# Editing an antibody Fv against a bacterial DNA primase

The target, from a gammaproteobacterial DNA primase: MAGRIPRVFINDLLARTDIVDLIDARVKLKKQGKNFHACCPFHNEKTPSFTVNGEKQFYHCFGCGAHGNAIDFLMNYDKLEFVETVEELAAMHNLEVPFKQAAAPARSSAIRGKRFIS

The starting Fv: VH: QVQLQQSGAEVMKPGASVKISCKGTGYTDTSLAIEWVKQRPGHGLERIGEIVPLIDASNYNEKFRGKATFTADKSSKTAYMQLSSLTSEDSAVYYCARGYGKLPRMIYWGQGTSVTVSS VL: DVLMTQTPLSLPVSLGDQASISCRSSQSLFDSRRGNQLEWYLQKPGQSPKLLIYKASNRLSGVPDRFSGSGSGTDFTLKISRVEAEDLGVYYCFQSLTKHKTFGGGTKLEIK

Here is the predicted structure of the unmutated complex.
Amino acid sequence: MAGRIPRVFINDLLARTDIVDLIDARVKLKKQGKNFHACCPFHNEKTPSFTVNGEKQFYHCFGCGAHGNAIDFLMNYDKLEFVETVEELAAMHNLEVPFKQAAAPARSSAIRGKRFIS
Amino acid sequence: QVQLQQSGAEVMKPGASVKISCKGTGYTDTSLAIEWVKQRPGHGLERIGEIVPLIDASNYNEKFRGKATFTADKSSKTAYMQLSSLTSEDSAVYYCARGYGKLPRMIYWGQGTSVTVSS
Amino acid sequence: DVLMTQTPLSLPVSLGDQASISCRSSQSLFDSRRGNQLEWYLQKPGQSPKLLIYKASNRLSGVPDRFSGSGSGTDFTLKISRVEAEDLGVYYCFQSLTKHKTFGGGTKLEIK
């Protein structure tokens, strides 16, 4: 199912999304230098080990090893599957997810190449 | 094949600094941490800390805060550890290690770098 | 910091014997999301350490099935059902639960 979404669309969604804002809305971040920090939302701790980098748009927890981009964060935090996450993120940007056509042989139906699906 | 190649042995004077390199090949993902481990002669393993090269973020075990400093060059897949204000307690073999995918963080190990601090 | 205590310090054996190595932690290593954050490493003479067991009981691909890990929480055991010459060396447990990850003191498996 994940392979049916064009990679260029996924990259465009990530480019439109600020992971710092996305995470800060759910887990309050404190800026320290070029990075942002918090106690990790994915395991129990009292000392901050969760790091978010705005330039690279990536998070990493030194406690539990959780890491990734904005899509990874939403999948883990909201407990969503990949396609659900992409759809939710696309909706935030008023976009429809353009699913690829099936790889099956061409059919009589109007297949219009690699178009986006509403 | 993932491989970690460390720089050669160093003989240093007390008070000096040394920089050890760990060059990785056989992977493209710089989002995984590089771990650093110390082993003094006749002693066990001690974990120093880790660096995530992608975001240039490091974590140090408290004993090594102020002693070790990690840096990384993502383009060359090389991690570095600098040890400052060397004493005889810093004479050891130093290892770097890396994970793979979702497997544990110390699956691939460098060959070790011997540092000897002598007057 | 989580203290990791291994026993025994030295374990002399004859080839073919069963060996059993204990590791205790100062706090539970169980995480509800990640399981028991306990690993076992072997360092053979003159070599870098290598991973044997992760999450207390999972053998890494290529590790012989004579190695088995068990335990949970604070009490863990590594067993070798039939010691072979290539099994000799120093065994370390390692906790990866906290950001200040730590090794145990090591157990040297050696010929009696």

Binder residues carry VH or VL, unprefixed residues are the target's, and numbering runs sequentially along each chain. Every structure here, and every verdict on binding, is computed rather than measured.

The site spans target strands bearing N53, F58 and H60 and loops bearing F42, K56, F62 and C64. In the starting model, VH E50, V52, A57 and N59, all in CDR-H2, gather around F62, while VH S31, L54 and I55 lie against F58. CDR-L3 also meets F62, and CDR-L1 reaches F42 and C64. Each mutant is compared with the incumbent, the best design so far.

## VH I55L with VL R34Y

With VH I55L and VL R34Y, predicted binding is essentially unchanged, and the start remains the incumbent. The CDR-H2 leucine lies against N53, K56 and F58 as the isoleucine does, and the CDR-L1 tyrosine takes over the arginine's contact with C64. A new hydrogen bond from VL K101 to the G63 backbone brings no evident advantage.

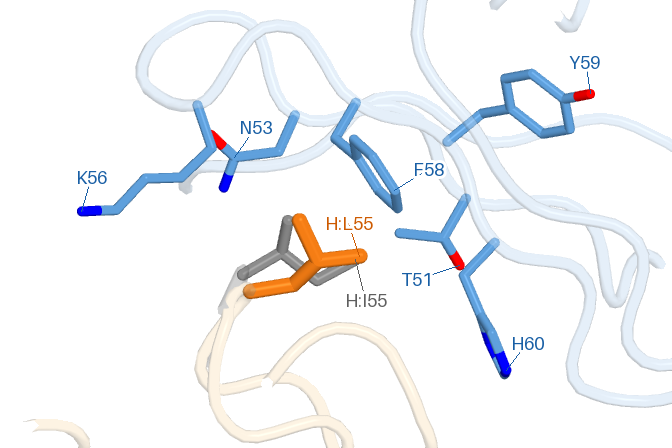
VH I55L near N53, K56 and F58, with the old side chain gray, the new one orange and target residues blue. These views use one predicted model apiece and draw its polar contacts as dashes; some don't hold up in repeat predictions, and the text doesn't count them.

## VH S31Y/I55H

VH S31Y/I55H comes out far behind in the prediction. The original CDR-H1 serine and CDR-H2 isoleucine both touch F58, but the mutant cannot be placed reliably on the target. Two new rings may crowd that patch, though their effects cannot be separated.

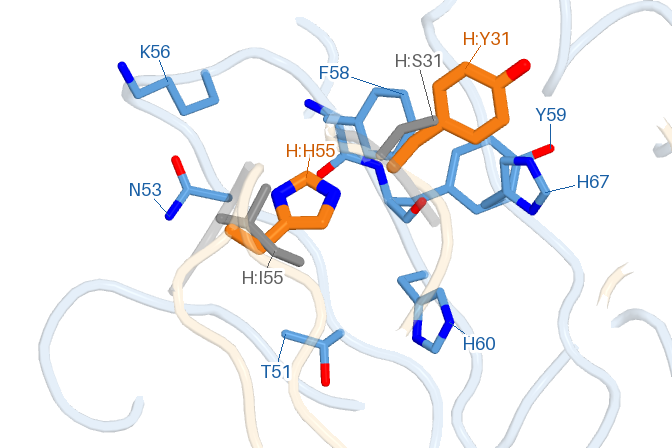
VH S31Y/I55H, laid onto the incumbent's pose, with N53, K56, F58 and H60.

## VH S31G with VL R33A

Combining VH S31G with VL R33A ranks about level, so neither edit is kept. Packing against F58 and F42, respectively, dwindles to a graze. Meanwhile VH L32 meets H67, VH P104 meets G65, and VL D31 hydrogen-bonds to the N44 backbone, which may offset the losses.

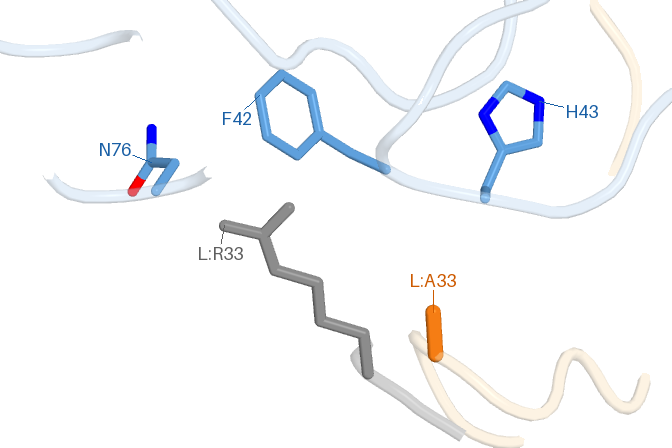
VL R33A with F42, H43 and N76.

## VH I55V

VH I55V is computed to be neutral and is not adopted. Valine keeps N53 and F58, gives up K56, and adds T51, Y59 and H60, along with backbone hydrogen bonds to N35 and N53. Nearby, VH L54 gains H67 and VH D56 gains K56, while VH S31 loses F58. The loop seems to accommodate a smaller aliphatic residue by resettling.

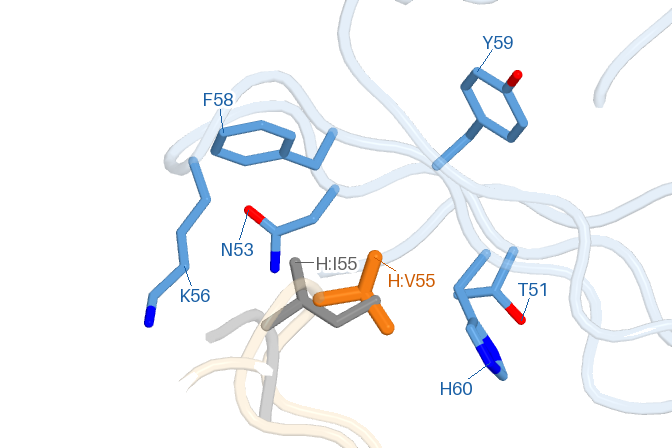
VH I55V among T51, N53, F58, Y59 and H60.

## VL L97V

VL L97V, in CDR-L3, comes out about even, and the incumbent stands. Leucine only brushes G63, and valine only brushes H43 and G63, so little changes at the interface.

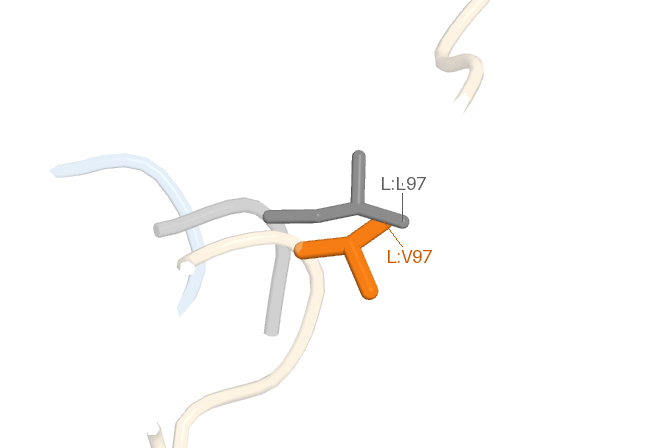
VL L97V, with no target residue near enough to draw.

## VL R34S

By the model, VL R34S is about as likely to bind as the incumbent, which stays. Serine gives up the arginine's packing on C64 and just grazes H43, while VL K101 gains a hydrogen bond to the G63 backbone. The long cationic side chain appears dispensable.

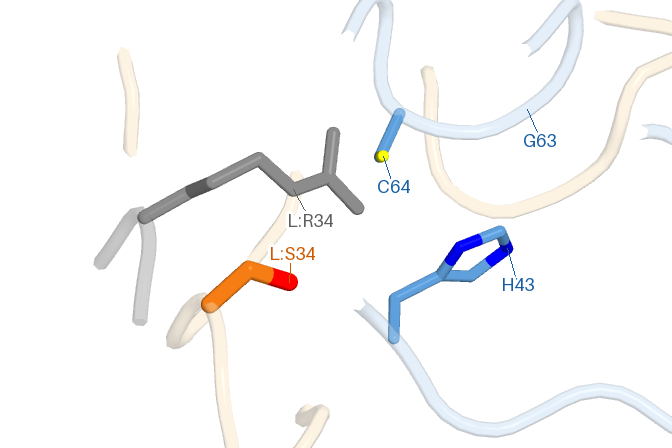
VL R34S beside H43, G63 and C64.

## VH V52M/S58K with VL R34Y

The mutant joining VH V52M/S58K to VL R34Y ranks far worse. In the incumbent, VH V52 sits against H60 and F62, VH S58 skims F62, and VL R34 touches C64; the mutant has no trustworthy binding geometry. Since VL R34Y is tolerated in the first mutant, suspicion falls on the added bulk or charge in CDR-H2, though neither is isolated.

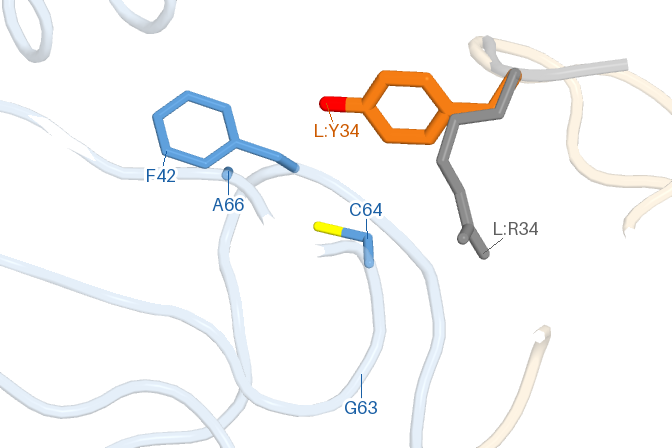
VL R34Y with F42, G63, C64 and A66.

## VH I55Q

Predicted binding is sharply reduced by VH I55Q alone. Where isoleucine rests on N53, K56 and F58, glutamine leaves the model unsure how the Fv sits. A polar amide is probably a poor substitute for hydrocarbon against a phenyl ring and a lysine's aliphatic stem.

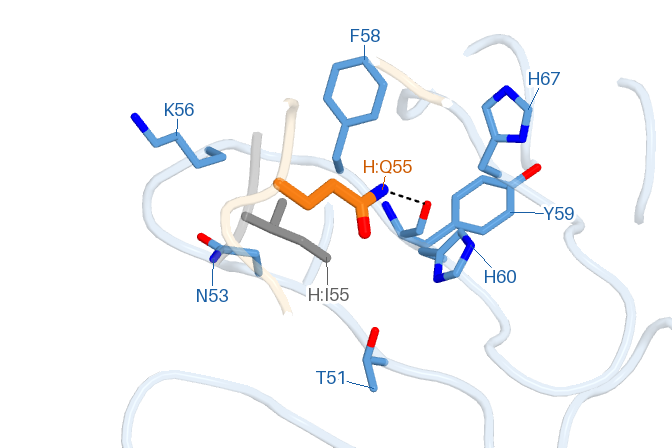
VH I55Q with N53, K56, F58 and H60.

## VH I55Y

VH I55Y is computed to be strongly unfavorable. The isoleucine's fit against N53, K56 and F58 gives way to no dependable arrangement. With leucine and valine tolerated, but neither glutamine nor tyrosine, the position seems to need a modestly sized aliphatic group. The histidine-bearing mutant fits that reading too.

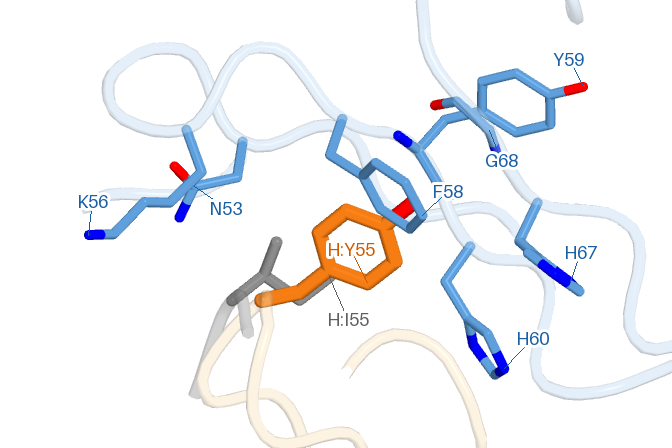
VH I55Y, laid onto the incumbent's pose, with N53, K56, F58 and H67.

## VL R33K/K99L

VL R33K/K99L comes out ahead in the prediction and becomes the incumbent. In CDR-L3, leucine gives up the lysine's hydrogen bond to the P48 backbone and its contact with S49, but stays on F62. In CDR-L1, the new lysine touches F42 more lightly than the arginine, and elsewhere VL K101 gains the G63 backbone bond. A nonpolar neighbor plausibly suits the F62 ring better than a charged one, but the credit belongs to the pair.

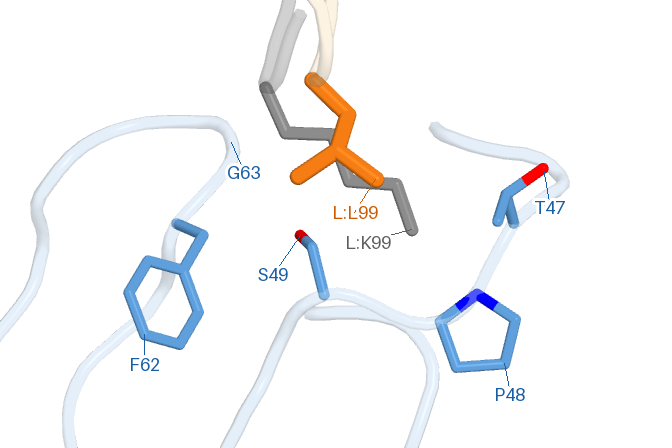
VL K99L with P48, S49, F62 and G63.

## VL L97V on the VL R33K/K99L background

This time VL L97V ranks better and is carried forward. The leucine's glancing contact with G63 disappears, and valine makes no lasting contact of its own, but VL K33 now settles against H43. The benefit may be indirect, through the seating of the light-chain loops. An edit that is neutral in one background can thus matter in another.

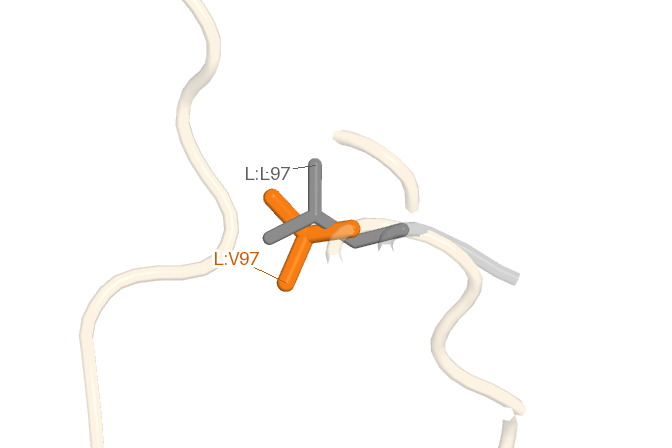
VL L97V, with no target residue within drawing range.

## VH R105E with VL L99K

VH R105E with VL L99K is much less likely to bind, by the model. The restored lysine regains the P48 backbone bond and still touches F62. VL R34 picks up a hydrogen bond to the G63 backbone, but VL K101 loses its own to the F62 backbone. VH position 105, in CDR-H3, has no persistent target contact as either residue, so any effect of its charge reversal is presumably indirect. Either edit could contribute.

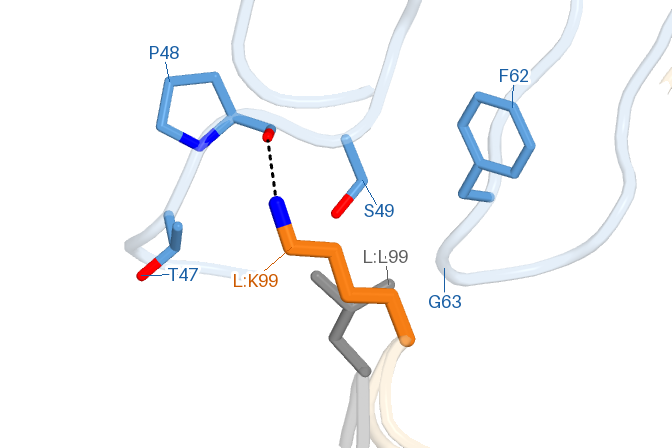
VL L99K with P48, S49, F62 and G63.

## VH S31G/S58A with VL R34A

Predicted binding is improved by VH S31G/S58A with VL R34A, and all three edits enter the incumbent. VH G31 only skims F58 and H67, where serine lies firmly on F58, and VH A58 remains marginal to F62. VL A34 trades the arginine's packing on H43 and C64 for a light touch on F42 and H43. These thinner contacts do not explain the gain, though smaller side chains might let neighboring residues seat better.

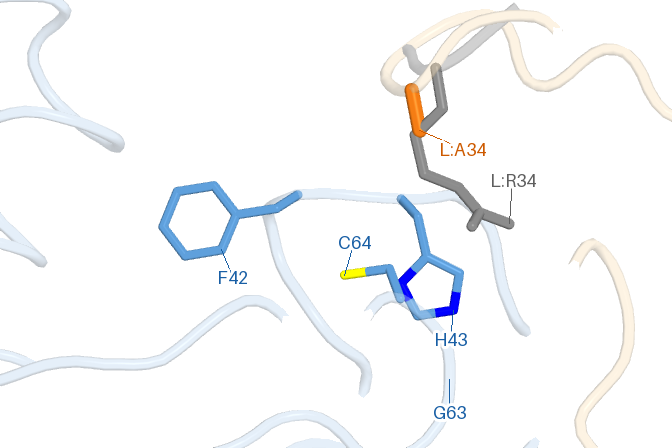
VL R34A with F42, H43, G63 and C64.

## VH V52E/N59M

VH V52E/N59M falls behind in the prediction and is dropped. Glutamate keeps the valine's contact with H60 but loses F62, while methionine stays on F62 as asparagine does. VH I55 also shifts from K56 to T51. A carboxylate in the nonpolar cradle around F62 is the likelier culprit, although it is not tested alone.

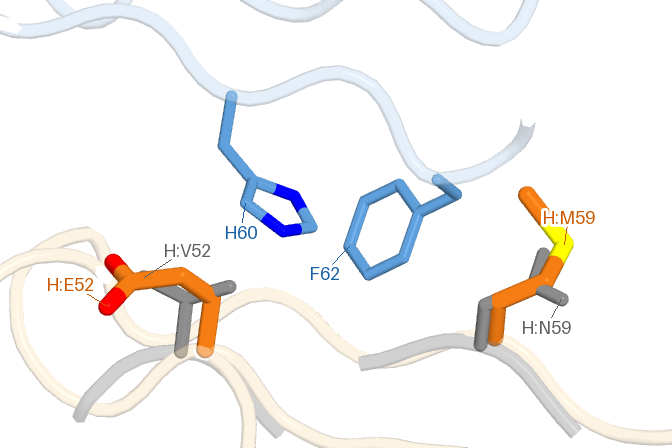
VH V52E/N59M with H60 and F62.

## VL L38V/H100P

VL L38V/H100P leaves predicted binding about the same, and the incumbent holds. Neither position, in CDR-L1 and CDR-L3 respectively, engages the target consistently before or after. VL L99 and VL K101, flanking the proline, gain packing on G63 without apparent benefit.

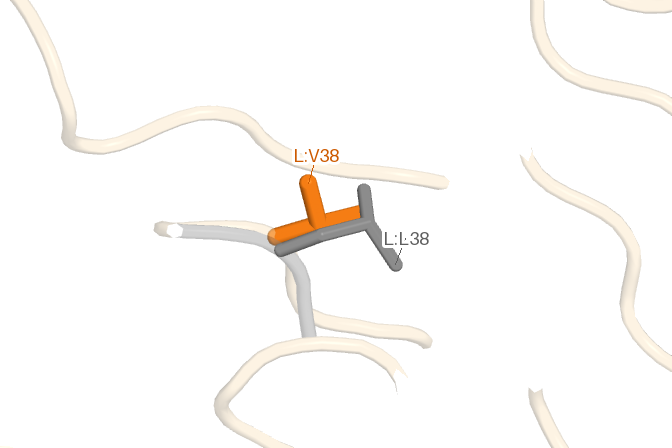
VL L38V, with no target residue close enough to show.

## The resulting design

The best design overall carries VH S31G/S58A and VL R33K/R34A/L97V/K99L: VH: QVQLQQSGAEVMKPGASVKISCKGTGYTDTGLAIEWVKQRPGHGLERIGEIVPLIDAANYNEKFRGKATFTADKSSKTAYMQLSSLTSEDSAVYYCARGYGKLPRMIYWGQGTSVTVSS VL: DVLMTQTPLSLPVSLGDQASISCRSSQSLFDSKAGNQLEWYLQKPGQSPKLLIYKASNRLSGVPDRFSGSGSGTDFTLKISRVEAEDLGVYYCFQSVTLHKTFGGGTKLEIK

It ranks far better than the start, and its interface is predicted with confidence. CDR-H2 still covers F58, H60 and F62. Around that core, VH L32 meets H67, VH P104 meets G65, and VH K102 forms a salt bridge with D72. VL D31 and VL S32 hydrogen-bond to N44, and VL K33 lies along F42, H43 and N44.

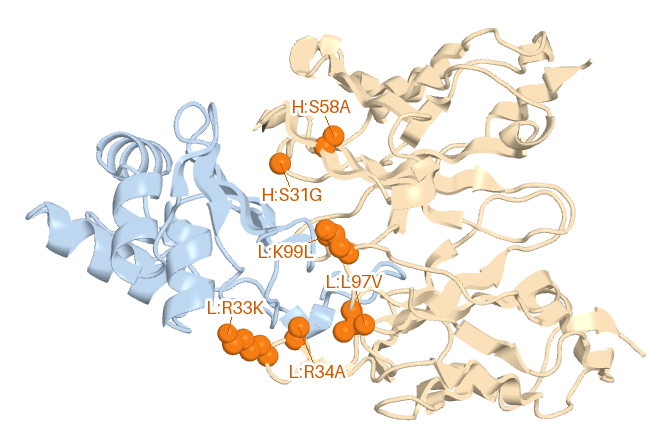
The whole final complex, target pale blue and binder pale orange, with side chains that differ from the start as orange spheres.

## What this target wants

The predictions favor compact, nonpolar contacts around F58 and F62. On the F58 side, that means VH L54 and an aliphatic residue at VH 55, whether isoleucine, leucine or valine. Around F62, they favor designs with valine at VH 52 and leucine at VL 99, alongside VH E50, A57 and N59, with VL K101 hydrogen-bonding to the backbone of F62 and G63. Polar partners for N44 and D72 complete the modelled interface.

Small residues at VH 31, VH 58 and VL 34 are favored as a group, and valine at VL 97 once VL R33K/K99L is present. The clearest things to avoid are glutamine and tyrosine at VH 55. On the weaker evidence of combined edits, the predictions also disfavor histidine there, longer or charged residues at VH 52, and a return to lysine at VL 99 together with glutamate at VH 105.